# Side-chain swaps in a minibinder for a Sel1 repeat protein

The target, a Sel1 repeat protein from Rhabditida: MNAEEVEKLQEERREYVKNIGIEYRYGCYEEKRADSCHLLAEYMEALEQNFKAAYTLFKQNCEERKYPKSCYKYGMYLLAGKECTPDLTKMIEPMEVACDANLKQGCRRVFPINLHLASYHY

The starting 67-residue minibinder: QSPKTRLLLRVLRFLLRMARYFRNNGGFFSDDDDDDFFSDGGGDSASDMLQAIRSAAERVIKELASQ

Co-folded model of the target and the binder:
Amino acid sequence: MNAEEVEKLQEERREYVKNIGIEYRYGCYEEKRADSCHLLAEYMEALEQNFKAAYTLFKQNCEERKYPKSCYKYGMYLLAGKECTPDLTKMIEPMEVACDANLKQGCRRVFPINLHLASYHY
Amino acid sequence: QSPKTRLLLRVLRFLLRMARYFRNNGGFFSDDDDDDFFSDGGGDSASDMLQAIRSAAERVIKELASQ
């Protein structure tokens, strides 16, 4: 493949990626879809390396919409202290939301499902 | 046990179970549909996630030892 053909493919790839970002922004901000907001945050994280914006959107999407994949990412940010103060206690609820939606067997046996129930039966 | 010690033990159990789950399954949603542009997330994230979990568990263990 010559240099001209490579440049054309690179431009097509850049345009494709740009259009995906536009689609996710529309779905998130105009249609207010939780799945689009999650994908927008992933776009911000992976393609823009804008970890602060991604964290903010994962957190918002988890807290306001309980979207499981966003709660997983928010929990991992809290675990690592990425763009936030690490908070291992605060990460538990988001990770439980993610686990409840995960259809893989055994997820519930791994995570302590009774953290809230312990306070209930006190 | 103090309420803080009880909480730290629960956090530690949670972290250790999470690490075991990720080692066995590659994380949540790893078998998800490939329709999304980001269905599996970024490249080396599984190893980085396990390292982050281990690091957090070590911090909790040190905090428990100081109790």

The site is mostly helical and rich in nonpolar side chains. The binder's first helix lies against target Leu88, Met91 and Phe111, and its second meets Met76 and Leu79. The loop between them reaches target Tyr72 and a patch around Tyr43.

All structures and outcomes here are computed rather than measured, so experiments might show otherwise.

## Round 1: S45E

What does S45E do to binding?

Prediction: It greatly enhances binding and is carried forward. Ser45, in the second helix, has no steady contact, whereas Glu45 packs against target Tyr72, as binder Met49 now does too. The longer side chain may bridge a gap serine cannot.

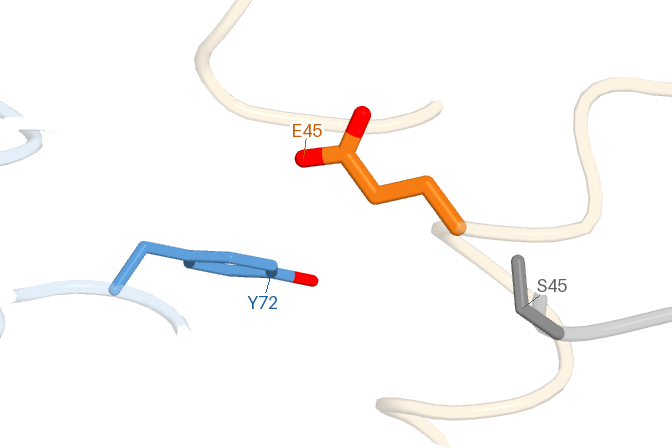
S45E beside target Tyr72, with the old binder overlaid on the new pose (old side chain gray, new orange, target blue). These views use one predicted model apiece and draw its polar contacts as dashes; the discussion ignores those that don't recur across predictions.

## Round 2: R59L

Is R59L harmful or helpful?

Prediction: Very harmful, apparently. Arg59, in the second helix, hydrogen-bonds to the backbone of target Leu79 and touches Pro86. Leucine's side chain cannot make that bond, and the variant has no reliable placement.

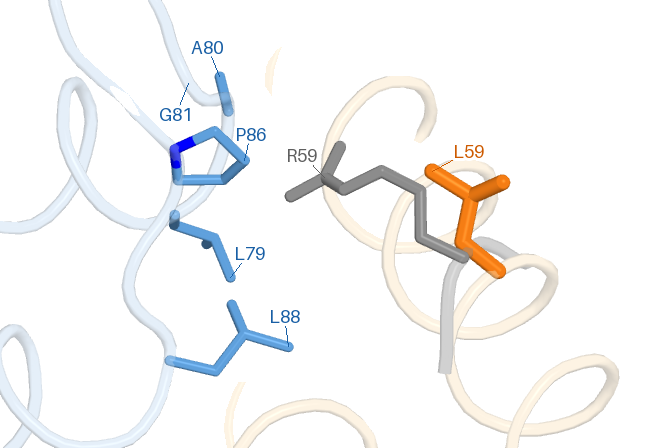
R59L overlaid on the earlier pose, near target Leu79 and Pro86.

## Round 3: R59M

Does R59M undermine what the running best does well?

Prediction: Yes, severely. No dependable pose emerges. Methionine is long and flexible but lacks arginine's charge and hydrogen-bond donors, suggesting that the polar tip matters.

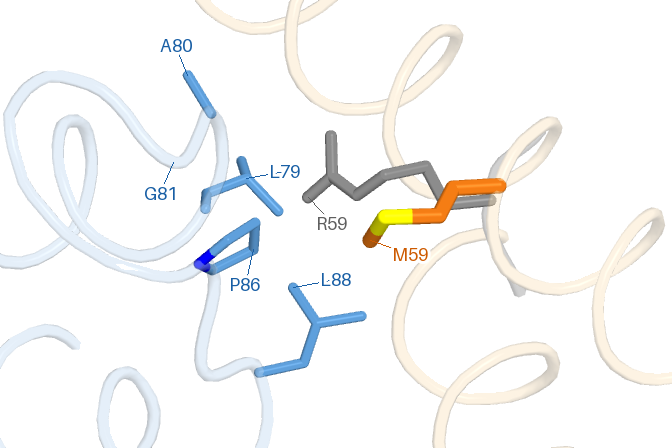
R59M near target Leu79 and Pro86.

## Round 4: F28W+D36E

Is F28W+D36E worse at binding than the running best?

Prediction: Yes, far worse. In the loop, Phe28 nestles among target Tyr72, Ala98, Cys99, Cys107 and Phe111, while binder Asp36 touches target Leu39. The variant's placement is uncertain. Tryptophan may be too bulky, but neither swap is tested alone.

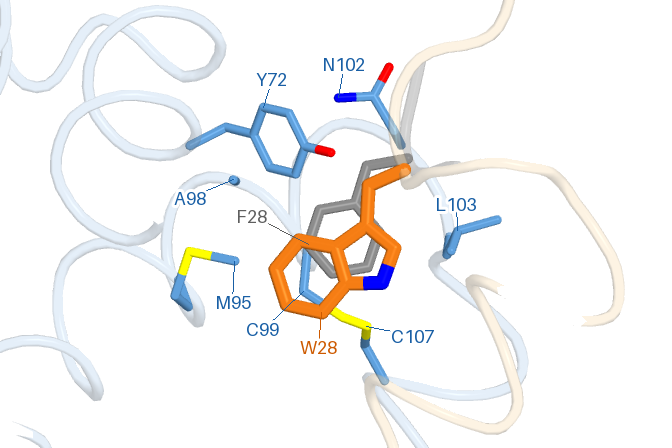
F28W among target Tyr72, Ala98 and Cys107.

## Round 5: R17I+Y21H

How does R17I+Y21H affect binding?

Prediction: Binding falls sharply. Both original first-helix residues touch target Val110, and binder Tyr21 also covers target Gly106 and Cys107. Shorter replacements might lose this coverage, though without a trustworthy pose the cause stays open.

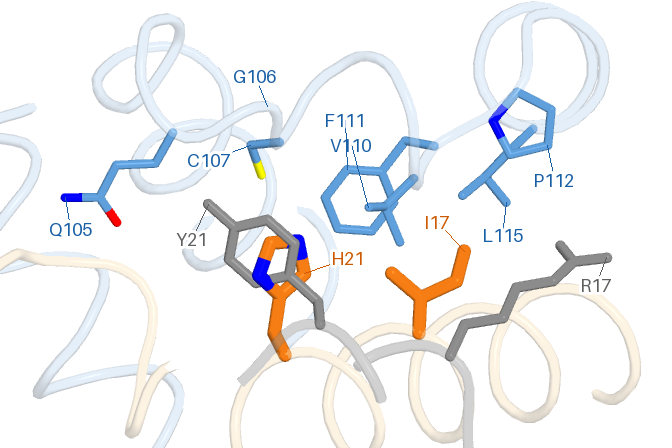
R17I+Y21H near target Gly106, Cys107 and Val110.

## Round 6: M49L

Does M49L help or harm?

Prediction: It appears to do great harm. Met49, in the second helix, fits against target Tyr72, Met76 and Met95. Leucine yields no convincing complex, perhaps because its branched shape cannot follow methionine's flexible path.

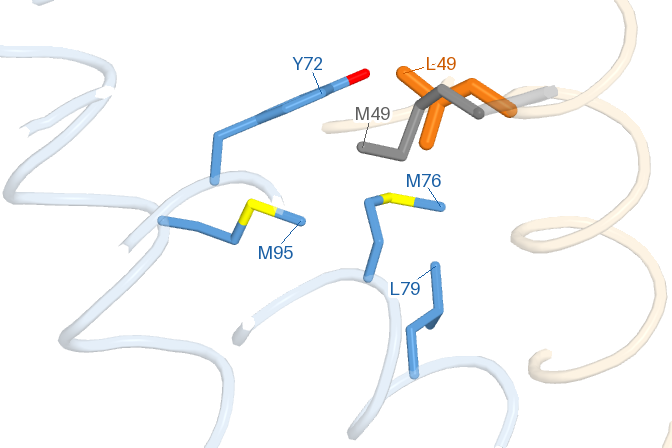
M49L near target Tyr72, Met76 and Met95.

## Round 7: F28Q+F37R

Does F28Q+F37R undercut the running best?

Prediction: Yes, badly. Two loop rings go: Phe28 from its pocket, and Phe37 from target Tyr16, Val17, Ile20 and Leu47. The pose is unresolved. Polar replacements probably suit these oily surfaces poorly, though their effects cannot be separated.

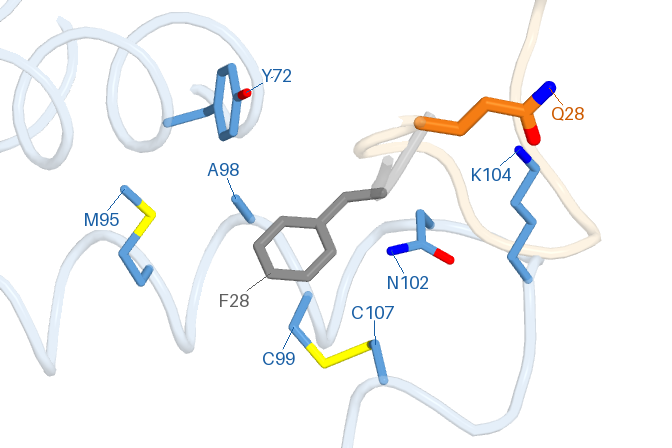
F28Q overlaid on the earlier pose, near target Tyr72 and Cys107.

## Round 8: Y21L+F38Q

Does Y21L+F38Q bind less well than the running best?

Prediction: Yes, much less well. Binder Tyr21 covers the target's Cys107 patch, and loop residue Phe38 meets target Tyr24, Glu42, Tyr43 and Ala46. Losing either ring could explain why the variant cannot be reliably placed.

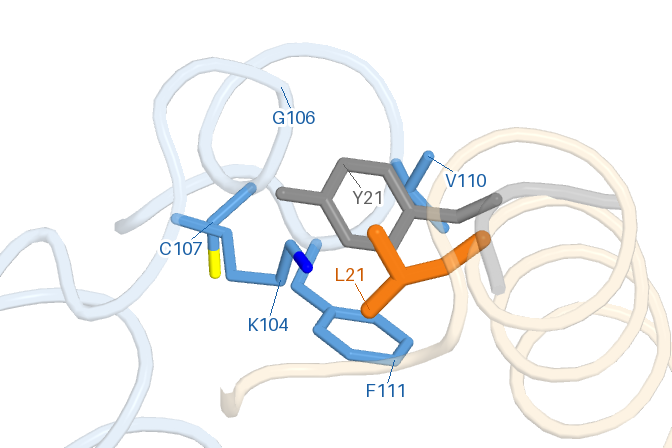
Y21L near target Gly106, Cys107 and Val110.

## Round 9: R17N

What does R17N mean for binding?

Prediction: Reduced binding. Asn17 still touches target Val110, but binder Met18, Tyr21 and Asn25 lose contacts with target Val110, Gly106 and Lys104, respectively. The swap may shift how the first helix sits.

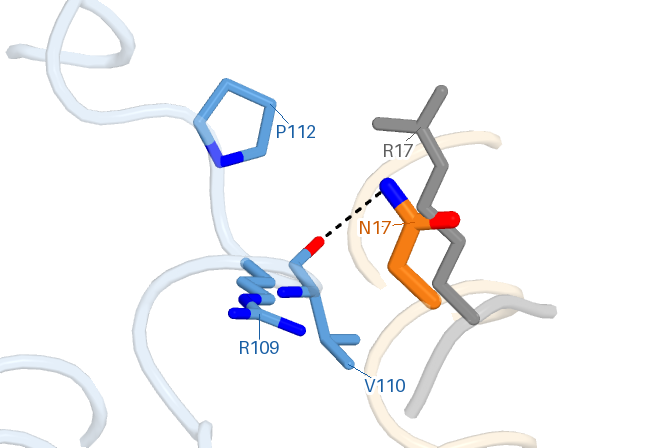
R17N near target Arg109, Val110 and Pro112.

## Round 10: F22Y

Is F22Y a help or a hindrance?

Prediction: A major hindrance, apparently. Phe22, in the first helix, rests against target Tyr72. Tyrosine adds only a hydroxyl, yet leaves the pose uncertain, possibly because that polar group is hard to accommodate.

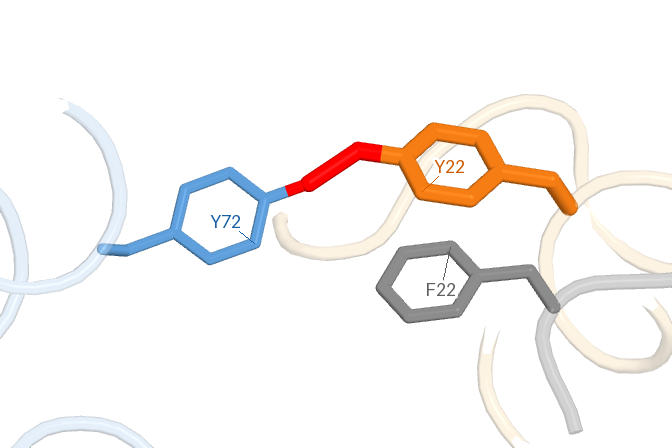
F22Y beside target Tyr72.

## Round 11: F22V

Does F22V weaken the running best's hold?

Prediction: Yes, it weakens it. Val22 loses the contact with target Tyr72, presumably for lack of reach, and binder Arg59 slips off target Pro86.

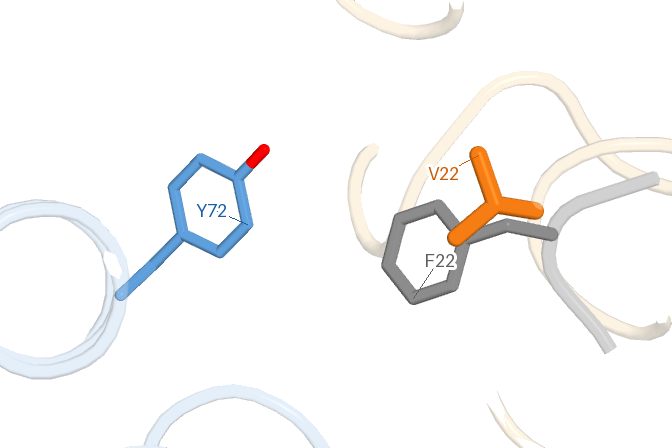
F22V beside target Tyr72.

## Round 12: S30V

Is S30V a poorer binder than the running best?

Prediction: Yes, far poorer. Neither residue steadily touches the target from this loop position. Elsewhere, a salt bridge to target Lys69 returns, while a hydrogen bond to Lys104 and some packing disappear. Branched valine may reshape the loop.

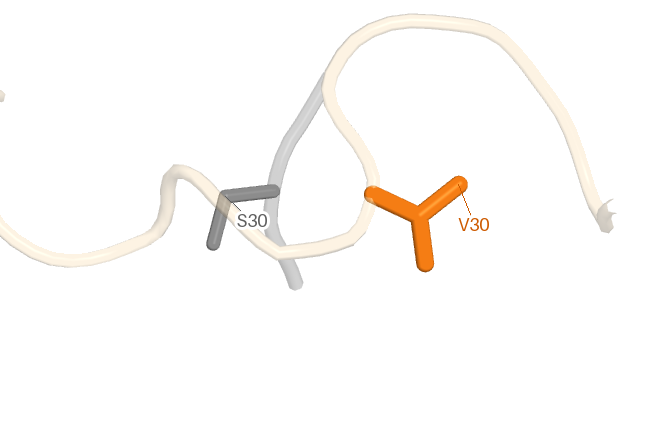
S30V, with the old binder overlaid on the new pose and no target residue near enough to draw.

## Round 13: F28Y

How does binding respond to F28Y?

Prediction: It drops steeply. No credible pose remains. Phe28's largely nonpolar pocket, between target Tyr72 and Phe111, may offer neither room nor a partner for a hydroxyl.

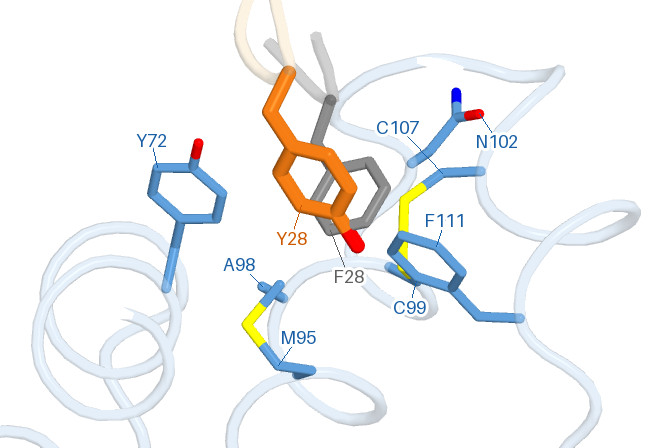
F28Y among target Tyr72, Cys99 and Phe111.

## Round 14: M18F+D48R

Is M18F+D48R helpful or harmful?

Prediction: Neither, apparently, so it is not kept. In the first helix, Phe18 retains target Val110 and adds Met76, Leu79 and Met95. In the second, Arg48 loses aspartate's glancing touch on target Met76. Losses elsewhere, including binder Phe22 against target Tyr72, may offset the gains.

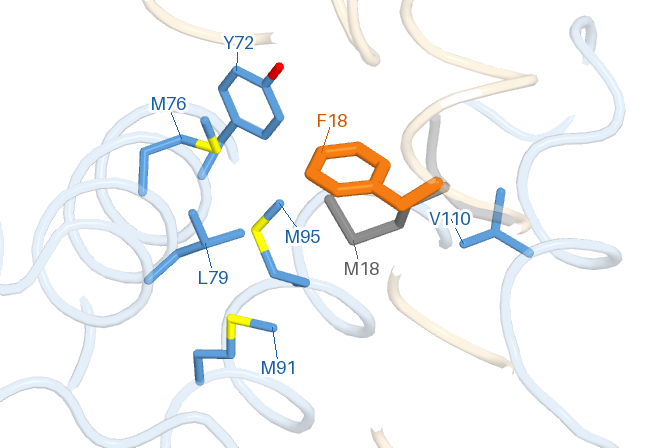
M18F near target Met76, Leu79, Met95 and Val110.

## Round 15: D34K

Does D34K undermine the running best?

Prediction: No, it builds on it and is carried forward. Neither loop residue has a steady target partner, and some packing elsewhere is lost, so contacts do not explain the gain. Lysine might ease repulsion within the aspartate-rich loop.

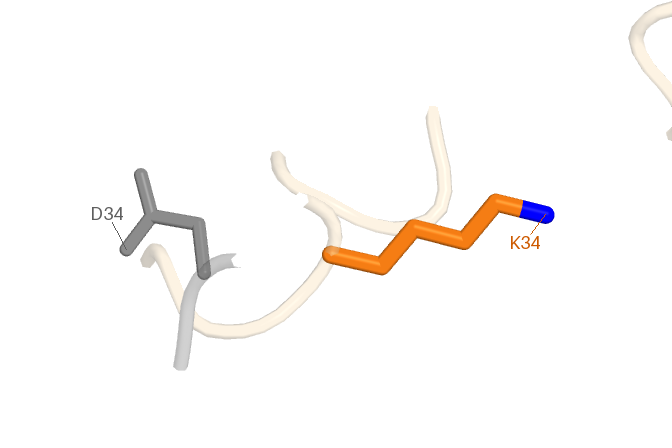
D34K, with the old binder overlaid on the new pose and no target residue near enough to draw.

## Round 16: V11I+S66A

Does V11I+S66A bind worse than the running best?

Prediction: No, it binds better, and both swaps stay. In the first helix, Ile11 keeps valine's contact with target Leu88 and also reaches Thr89. Position 66 makes no steady contact either way, though alanine may stabilize the second helix. Either swap could be responsible.

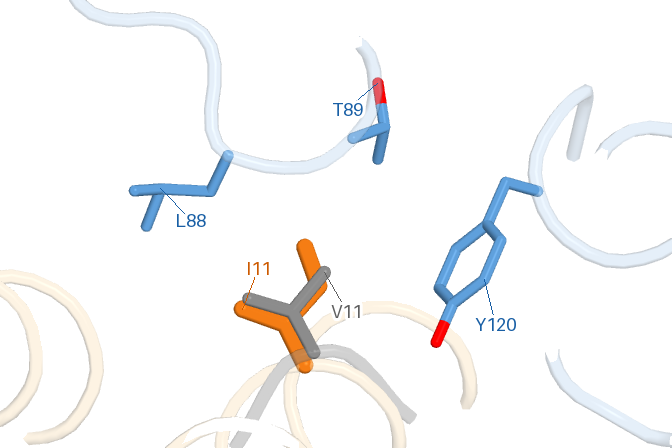
V11I beside target Leu88 and Thr89.

## Round 17: R17W

What is the binding consequence of R17W?

Prediction: Greatly reduced binding. Arg17 now hydrogen-bonds to the backbone of target Arg109 and touches Pro112. Tryptophan instead lies against target Cys99, Cys107, Val110 and Phe111. Binder Met18 and Tyr21 lose contacts there, suggesting that the ring displaces its neighbors.

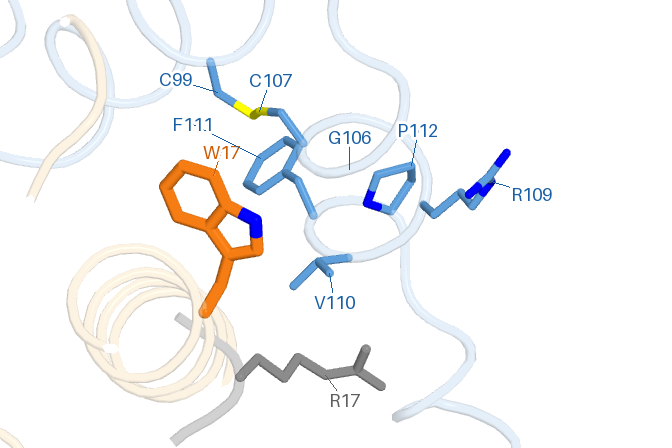
R17W near target Cys107, Arg109 and Val110.

## Round 18: R13S+N24E

Does R13S+N24E harm or help?

Prediction: Neither, it seems, and the running best stands. These first-helix positions lack steady target contacts before and after, which may explain their tolerance.

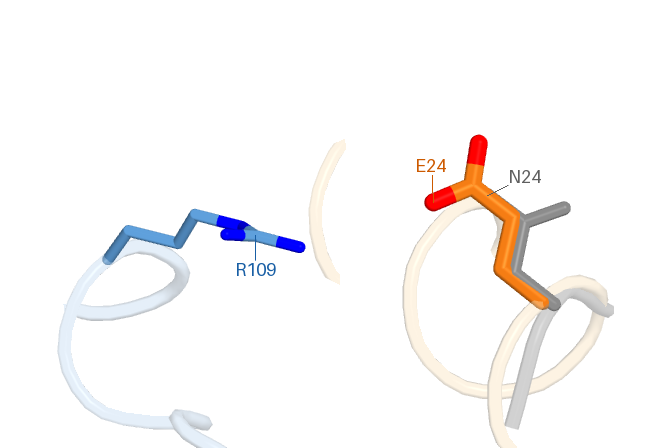
N24E near target Arg109.

## What does this target want from a binder?

The overall best, S45E+D34K+V11I+S66A, is predicted to bind far better than the start: QSPKTRLLLRILRFLLRMARYFRNNGGFFSDDDKDDFFSDGGGDEASDMLQAIRSAAERVIKELAAQ

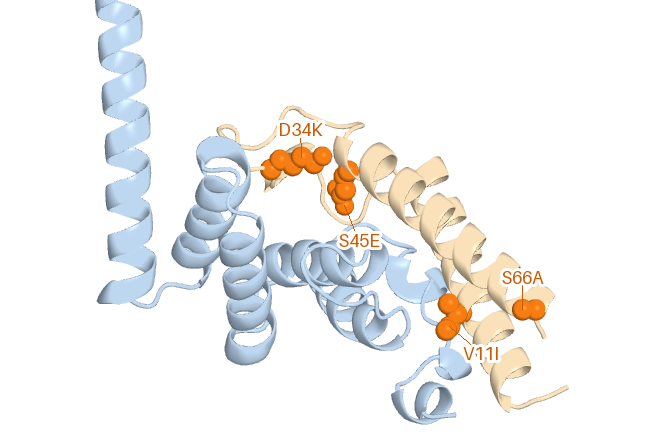
The final complex, with the target pale blue, the binder pale orange and the changed side chains as orange spheres.

The predictions favor closely fitted nonpolar side chains around target Tyr72, supplied by binder Phe22, Phe28, Met49 and the untested Phe29. Binder Tyr21, Phe37 and Phe38 cover further patches, though they are only changed in paired swaps. Binder Ile11 suits target Leu88 and Thr89.

They also favor long, charged residues at particular binder positions: Glu45 against target Tyr72, Arg17 and Arg59 reaching the target backbone, and Lys34 in the acidic loop.

The modelled results argue against hydroxyls on binder rings 22 and 28, valine at 22 or 30, leucine at 49, and the tested replacements for Arg17 or Arg59. Extra contacts from a larger side chain need not improve predicted binding when its neighbors lose theirs.